Engineer: The target is a putative PIN family toxin component of a toxin-antitoxin system from Betaproteobacteria: MTSLKRVIDTNILISAALSSQGAPAKLVQSALAQHRLVFSQATFDELRTRIYRPQFDRYISLEDRERLLRDFSACAIWVESGEPGQYCRDRDDDHFIEAALKAPAHCLVSGDKDLLEAPEVLGLRIVSVHQALDLLAND

The starting nanobody, numbered sequentially rather than by an antibody scheme, is: EVQLVESGGGLVQPGRSLTLSCAASGSTFSGGAMGWYRQAPGKQRELVAAIIVKLIIYADSVKGRFTISRDNAKNSIYLQMNSLRPEDTALYYCARPDYGEPGKFYWGQGTQVTVSS

This is the structural model for those sequences.
């Protein structure tokens, strides 16, 4: 069975941590348990920076944030960070696209409408959480 | 170096229960991610249940019948398997990530569970 590597954007990863019952959680749990989640240092650093923002203090304890980062990093596939090309307006999104191309990943999973509606970048499939789950079901 | 030792497998009749245990030694901390996987003859290894972060994950085929639990003091996880079916027959493996080498996992040798009349 071919491994279906995925880059998953930061908001989806945090959504999975906030609620264990939704589609983001199901997707992230499957990716972690089957060694299919991809990080670069740049995309991991964005997760680290964002999960410690004060807006999450009432939802995720400091201990759980530390555990999340530790387990995600250990269970993921890592690709080297570099200076990405310019793929989109938000430079942080360029790092996600670069990681997906370098892995190479089956898809980049995002909830960002601008990314989902953008033309394909260098053949990279950009999909929603539900589309990513559908791909797992058909595999 | 982490070592994983599974136990509790055996031959049981359909509808009966078994409890699997996995003890991890040599780990740098308790409470890390751990999980149970199984491989039936002629099939690929598949997830059964795992604890990652604080999330408990079950394969759809075992939800409601199997329960994973953890004893951090003993650095161990357990798999309570109720209402066993012939299709649960497999070699059951314990696994956990190598926190020093991302992407690498430690696996136990496996414990056989056979469900048969």
């Amino acid at each position: 069975m071919t491994s279906l590597k995925r880059v998953i954007d930061t908001n989806i990863l945090i959504s999975a941590a906030l609620s264990s019952q939704g589609a983001p959680a199901k997707l992230v749990q499957s990716a972690l348990a089957q060694h299919r989640l991809v990080f670069s240092q740049a995309t991991f650093d964005e997760l680290r920076t964002r999960i410690y923002r004060p807006q999450f203090d009432r939802y995720i304890s400091l201990e759980d944030r530390e555990r999340l980062l530790r387990d995600f990093s250990a269970c993921a596939i890592w690709v080297e960070s570099g200076e990405p090309g310019q793929y989109c307006r938000d430079r942080d999104d360029d790092h996600f696209i670069e990681a997906a191309l370098k892995a190479p990943a089956h898809c980049l999973v995002s909830g960002d409408k601008d990314l989902l509606e953008a033309p394909e970048v260098l053949g990279l499939r950009i999909v929603s959480v539900h589309q990513a789950l559908d791909l797992l079901a058909n595999d | 170096e982490v070592q994983l030792v599974e136990s509790g497998g055996g031959l049981v009749q359909p509808g009966r229960s078994l409890t699997l245990s996995c003890a991890a030694s040599g780990s740098t901390f308790s409470g890390g991610a751990m999980g149970w996987y199984r491989q039936a003859p002629g099939k690929q290894r598949e997830l059964v249940a795992a604890i990652i972060v604080k999330l408990i994950i079950y394969a759809d085929s075992v939800k409601g019948r199997f329960t994973i639990s953890r004893d951090n003091a003993k650095n161990s996880i357990y798999l309570q398997m109720n209402s066993l079916r012939p299709e649960d027959t497999a070699l059951y493996y314990c696994a956990r990530p190598d926190y020093g080498e991302p992407g690498k996992f430690y696996w136990g040798q496996g414990t056989q569970v056979t469900v048969s009349s």

Analyst: All structures and changes in binding here are predictions, not measurements.

Engineer: What happens with F29Y, I57V and D98N, one mutation in each CDR?

Analyst: The modelled interface improves greatly, and this design becomes the incumbent. Binder Tyr29 rests against target Arg70, as the phenylalanine did. The shorter Val57 only grazes target Gln29 and Ala33, where isoleucine packed against Gln29, and Asn98 gives up aspartate's faint contact with target Ala74. Framework Leu47 gains contact with target Gln34. These small shifts don't explain so large a gain, and no single mutation can take the credit.

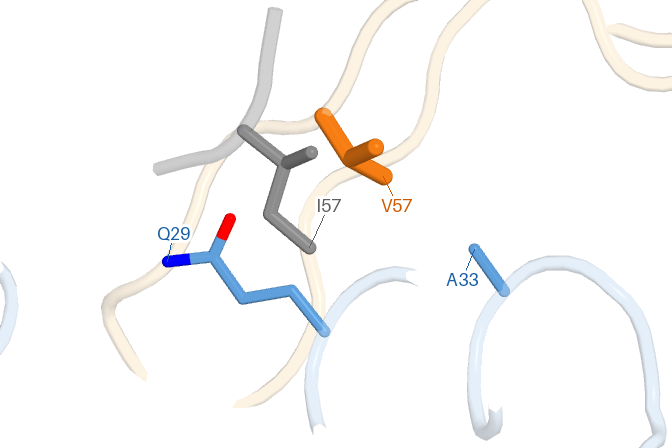
I57V beside target Gln29 and Ala33, with the old side chain gray, the new one orange and target residues blue. These views use one predicted model apiece and draw its polar contacts as dashes; the discussion ignores those that don't recur across predictions.

Engineer: Building on that, what about Y29W and G31N in CDR1, with F105L in CDR3?

Analyst: That is a far poorer predicted binder, so the incumbent stays. Tyr29 lay against target Arg70 and Phe105 against target His35 and Cys75, while Gly31 had no steady partner. The variant cannot be placed reliably, so its contacts are unknown.

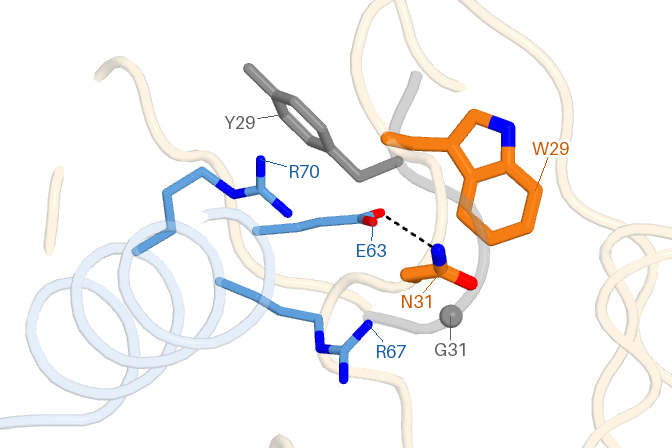
G31N and Y29W with target Glu63, Arg67 and Arg70.

Engineer: And Y99K alone, in CDR3?

Analyst: It scores far below the incumbent. Tyr99 lay along the target helix at Arg70, Asp71 and Ala74, hydrogen-bonding to Asp71. Lysine could in principle pair with that aspartate, but no dependable binding mode emerges, suggesting that a positive charge cannot replace the ring and hydroxyl.

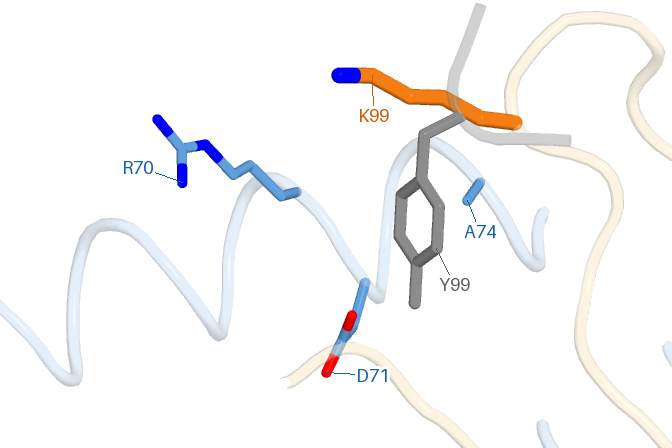
Y99K with target Arg70, Asp71 and Ala74.

Engineer: How does the opposite charge, Y99D, fare?

Analyst: The modelled interface deteriorates sharply, leaving the nanobody's position uncertain. Aspartate might repel target Asp71, but since both charges do badly, the simpler inference is that tyrosine's packing and hydrogen bond are missed.

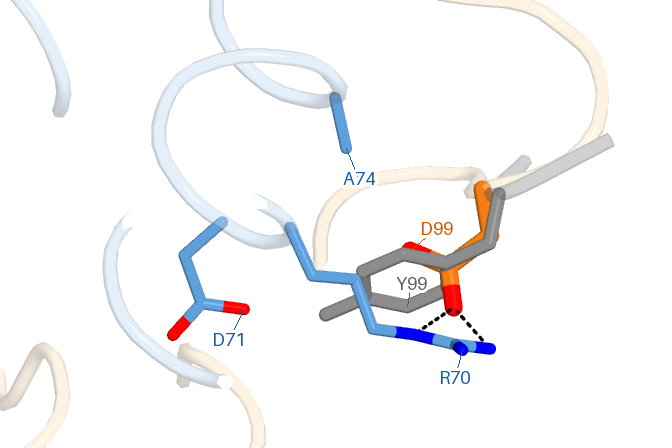
Y99D with target Arg70, Asp71 and Ala74.

Engineer: What does G103N do, further along CDR3?

Analyst: It makes a much poorer predicted binder. Gly103 formed a backbone-to-backbone hydrogen bond with target Ala74, whereas Asn103 leans on target Ile77. Binder Tyr29 gains contact with target Arg67, and binder Ala33 gains packing and a backbone hydrogen bond with target Asp71. However, binder Leu47, Ile52 and Val53 lose target Gln34, Ala33 and Phe72, respectively. Adding a side chain here seems to shift the wider interface.

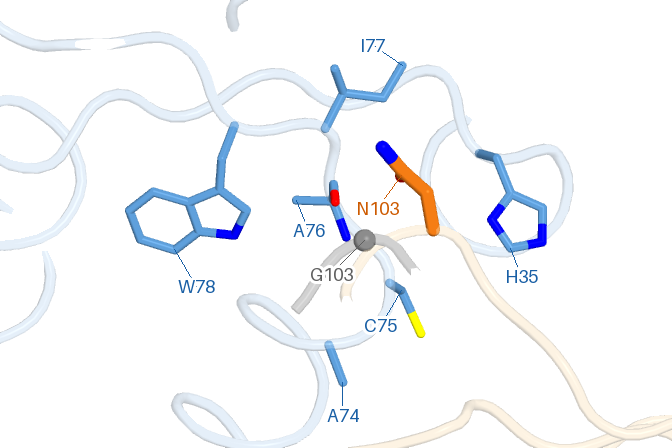
G103N with target His35 and the stretch from Ala74 to Trp78.

Engineer: Next is G32W in CDR1, with I52Y and I56S in CDR2. How does it compare?

Analyst: It scores far below the incumbent and has no convincing placement. Ile52 sat against target Leu32 and Ala33, while Gly32 and Ile56 only brushed target Asp71 and Gln29, respectively. The new aromatic rings may crowd the interface, though this trial cannot separate the mutations.

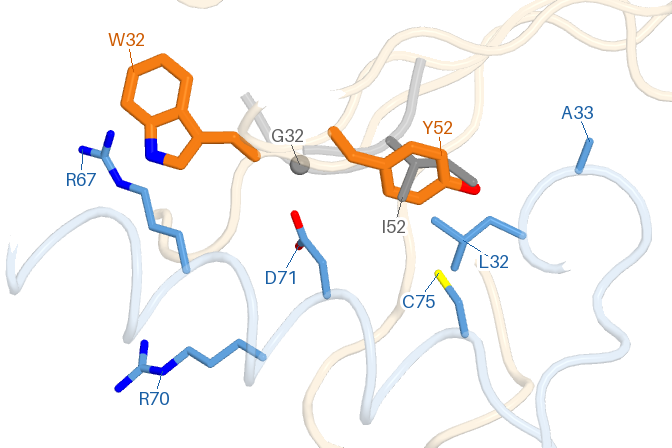
I52Y and G32W with target residues including Leu32, Ala33 and Asp71.

Engineer: What about G31A, Y99H and F105L?

Analyst: The modelled interface deteriorates badly, and no new contacts can be trusted. Gly31 had no stable contact to lose, but Tyr99 covered target Arg70, Asp71 and Ala74, and Phe105 covered target His35 and Cys75. Smaller side chains may cover those patches less well.

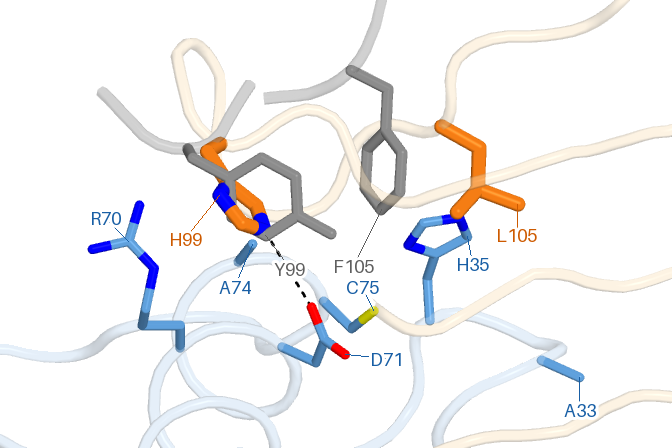
Y99H and F105L with target residues including His35, Asp71 and Cys75.

Engineer: And S30D in CDR1, together with Y99W and F105M?

Analyst: This is a far poorer predicted binder, with no settled orientation. Ser30 had no steady partner, so suspicion falls on the other two positions. Tryptophan is aromatic but lacks tyrosine's hydroxyl for target Asp71, and methionine offers target His35 no ring. Either could matter.

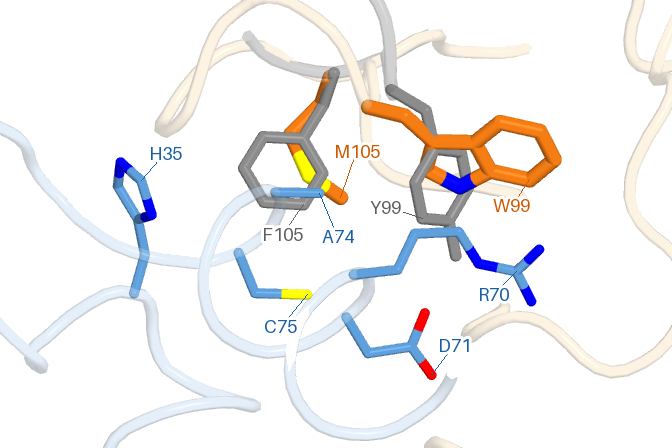
Y99W and F105M, overlaid on the incumbent's pose, with target residues including His35, Asp71 and Cys75.

Engineer: What comes of K104P, in CDR3?

Analyst: It scores above the incumbent and takes its place. Lys104 grazed target Ala74, and Pro104 instead grazes target His35. Neighbouring Gly103 loses its backbone hydrogen bond to target Ala74, and in this design bonds to His35. The contacts alone don't explain the gain. Proline restricts the backbone, so it may steady a suitable loop shape.

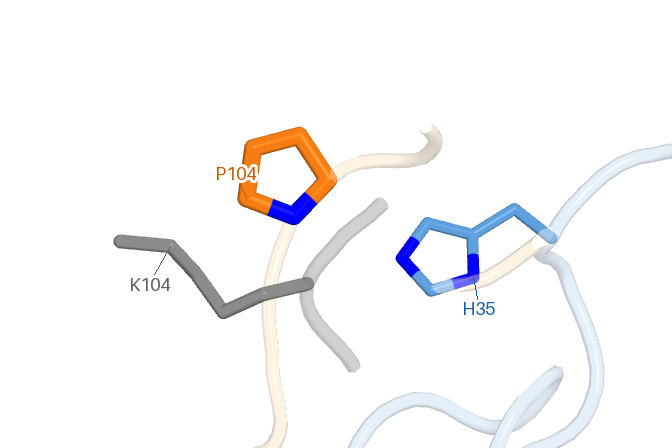
K104P with target His35.

Engineer: With Pro104 carried forward, how does F105Q do?

Analyst: The modelled interface deteriorates severely. Phe105 packed against target His35 and Cys75, and with glutamine the nanobody has no reliable placement. This mutation stands alone, so it suggests that a flexible, polar amide is a poor substitute for the hydrophobic ring.

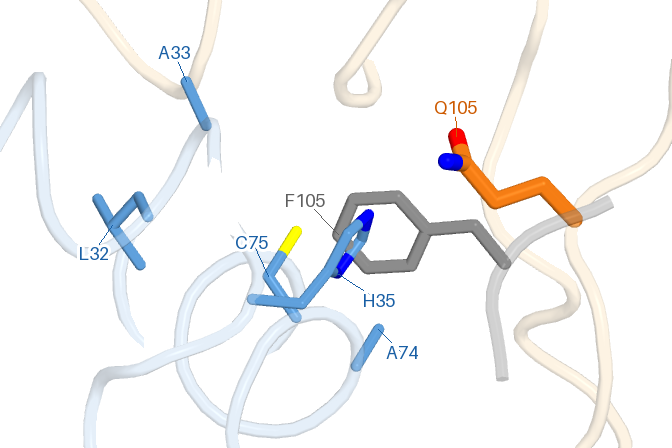
F105Q with target residues including His35, Ala74 and Cys75.

Engineer: What about Y29S with the CDR2 mutations I52L and K54R?

Analyst: The combination scores far below the incumbent, and its contacts are unresolved. Serine removes the ring that met target Arg70, leucine moves the branch point beside target Leu32 and Ala33, and arginine replaces the lysine that formed a salt bridge with target Asp64. Any of these could contribute.

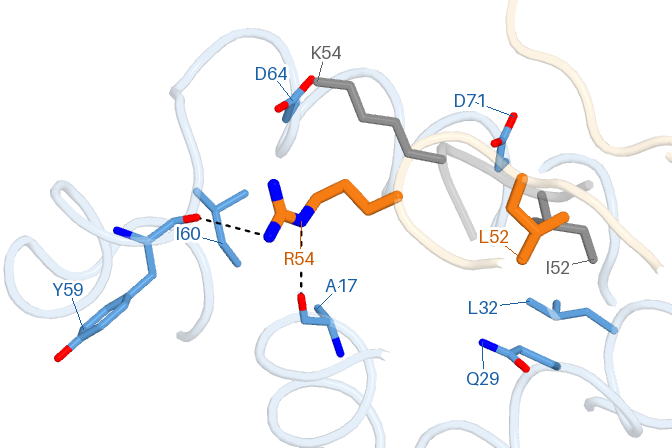
K54R and I52L with target residues including Leu32 and Asp64.

Engineer: Suppose Y29F restores the original phenylalanine, alongside I52L and V53I?

Analyst: That gives a much poorer predicted binder, with no trustworthy arrangement on the target. Tyr29 met target Arg70, and Ile52 met target Leu32 and Ala33. Val53 nestled among target Arg67, Leu68, Asp71 and Phe72, its backbone hydrogen-bonded to Asp71. The mutations are chemically mild, which hints that exact shape matters, though undoing F29Y may also have a cost.

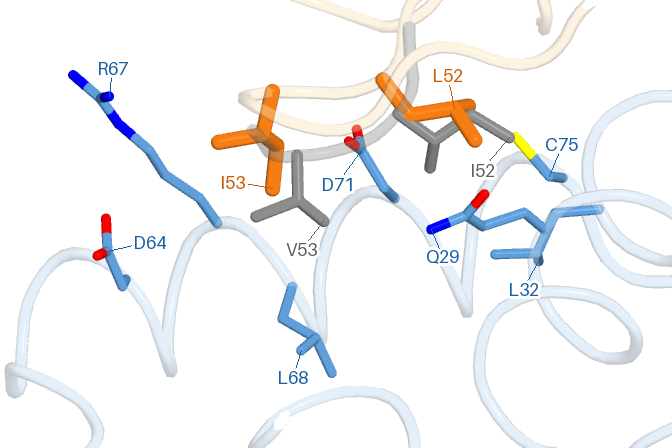
V53I and I52L with target residues including Leu32, Arg67, Leu68 and Asp71.

Engineer: How do I52L, K54R and L55I fare, all within CDR2?

Analyst: Together they score far below the incumbent. Ile52 and Lys54 held target Leu32, Ala33 and Asp64 between them, and Leu55 lay against target Ser20 and Gln29. The variant cannot be positioned with confidence, so preserving charge and hydrophobicity is apparently not enough in this loop.

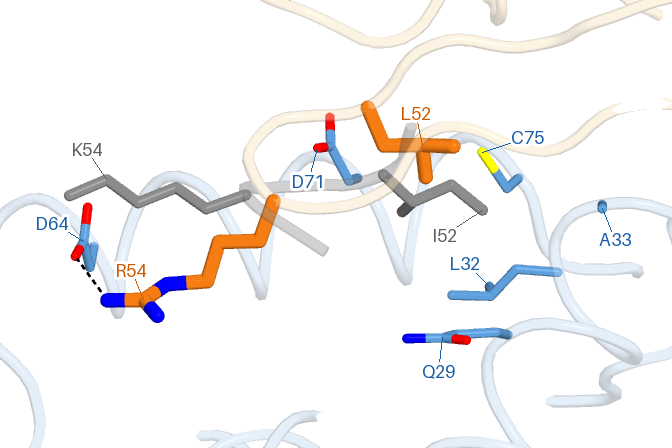
I52L and K54R with target residues including Leu32, Ala33 and Asp64.

Engineer: And Y29S and I52L with the reversion V57I?

Analyst: The modelled interface deteriorates greatly. These positions touched target Arg70, Leu32, Ala33 and Gln29, and what they touch now is unclear. Every trial containing I52L has done badly, but it never appears alone, so its share of the blame is uncertain.

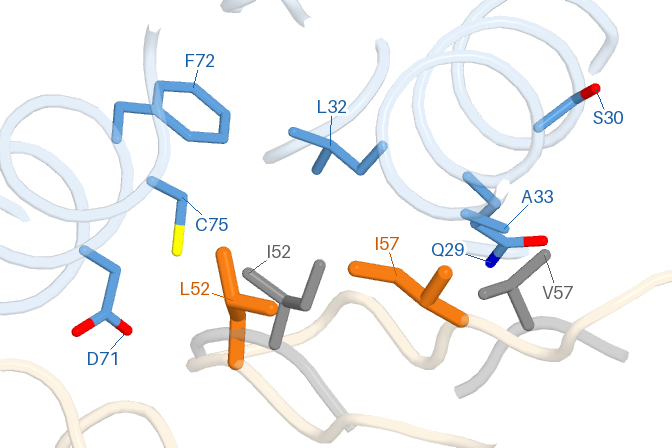
I52L and V57I with target residues including Gln29, Leu32 and Ala33.

Engineer: What does a run of tryptophans in CDR3 do, with P97W, N98W and Y99W?

Analyst: It yields a far poorer predicted binder, without a clear binding mode. Pro97 fitted against target Ala74 and Cys75, Asn98 skimmed Ala74, and Tyr99 hydrogen-bonded to target Asp71. So much bulk probably cannot fit against this helix, and losing proline may also reshape the loop.

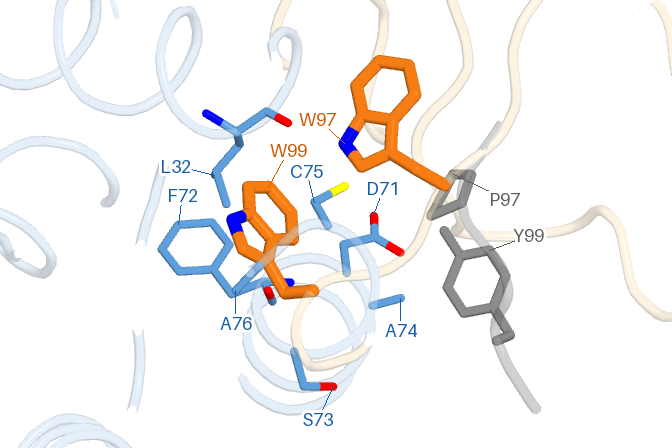
Y99W and P97W, overlaid on the incumbent's pose, with target residues including Asp71, Ala74 and Cys75.

Engineer: What about G103Y by itself?

Analyst: It scores far below the incumbent. Gly103 bonded through its backbone to target His35, and the tyrosine variant has no dependable placement. Taken with G103N, this suggests the position needs glycine's small size or backbone freedom.

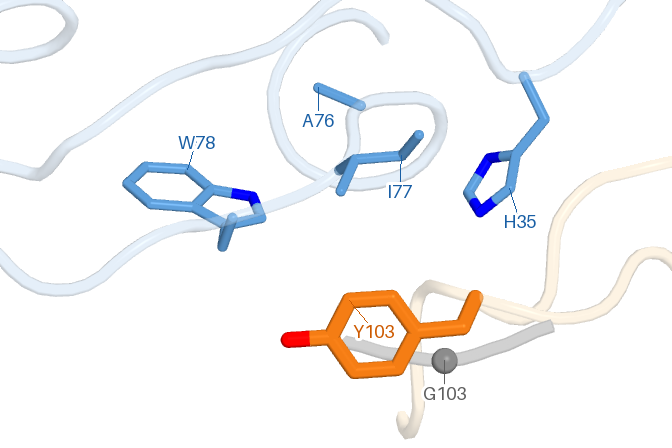
G103Y with target His35, Ala76, Ile77 and Trp78.

Engineer: And when K54R and N98L accompany G103Y?

Analyst: Again the modelled interface deteriorates sharply, with no credible new contacts. The mutations put at risk Lys54's salt bridge to target Asp64, Asn98's light touch on target Ala74 and Gly103's bond to target His35. G103Y causes a large drop alone, so little can be inferred about the others.

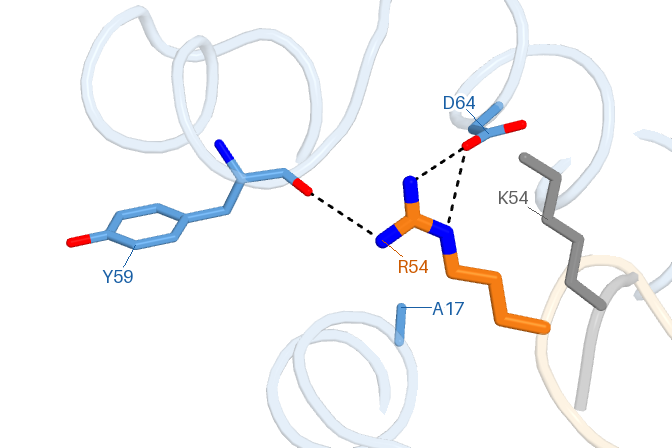
K54R with target Ala17, Tyr59 and Asp64.

Engineer: How does the binder respond to A33L in CDR1, plus I52K and N98E?

Analyst: It scores far below the incumbent, and where it sits is uncertain. Binder Ala33 lightly touched target Asp71 and Cys75, so leucine may lack room. Lysine brings a charge to where Ile52 met the hydrophobic target Leu32 and Ala33, and glutamate adds another near target Ala74. Their effects cannot be separated.

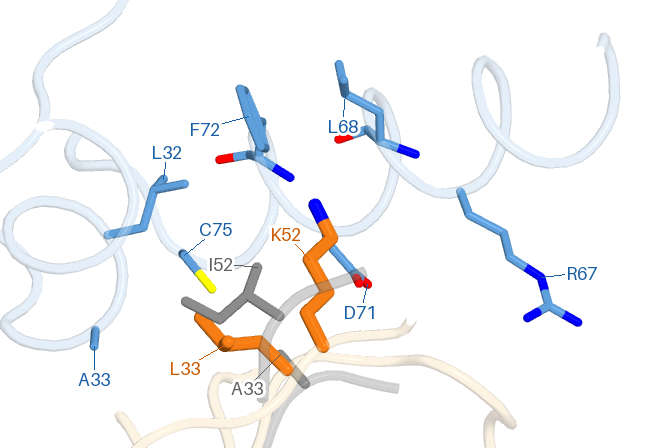
I52K and A33L, overlaid on the incumbent's pose, with target residues including Leu32, Ala33, Asp71 and Cys75.

Engineer: Which design is best overall?

Analyst: The one carrying F29Y, I57V, D98N and K104P. It is a far better predicted binder than the starting nanobody, with moderate confidence in its modelled interface. Its sequence is: EVQLVESGGGLVQPGRSLTLSCAASGSTYSGGAMGWYRQAPGKQRELVAAIIVKLIVYADSVKGRFTISRDNAKNSIYLQMNSLRPEDTALYYCARPNYGEPGPFYWGQGTQVTVSS

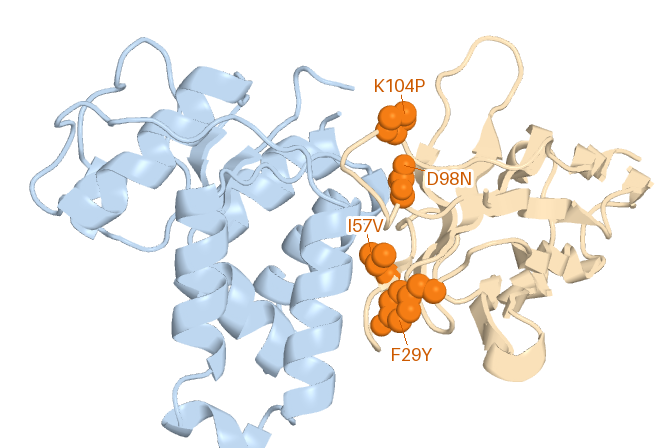
The final complex, with the target pale blue, the binder pale orange and the side chains from F29Y, I57V, D98N and K104P as orange spheres.

Engineer: So what does this target want from a binder?

Analyst: The predictions favor a close fit along the target's helical surface from Asp64 to Cys75 and around its Gln29 to His35. The clearest evidence is in CDR3: tyrosine at 99 to pack and hydrogen-bond at target Asp71, glycine at 103, proline rather than lysine at 104, and phenylalanine at 105 against target His35 and Cys75.

Less directly, combined mutations support keeping the binder's compact Pro97, aromatic Tyr29 against target Arg70, and Lys54 paired with target Asp64, along with the aliphatic Ile52, Val53, Leu55 and Val57. Other modelled contacts remain untested: framework Tyr37 and Leu47 on target Ala33, framework Asp60 paired with target Lys26, and binder Pro102 on target Trp78.

The predictions disfavor a charge at binder position 99, a side chain at 103, glutamine at 105, and several bulky additions at once. Even conservative swaps in CDR2 are disfavored in the combinations tried.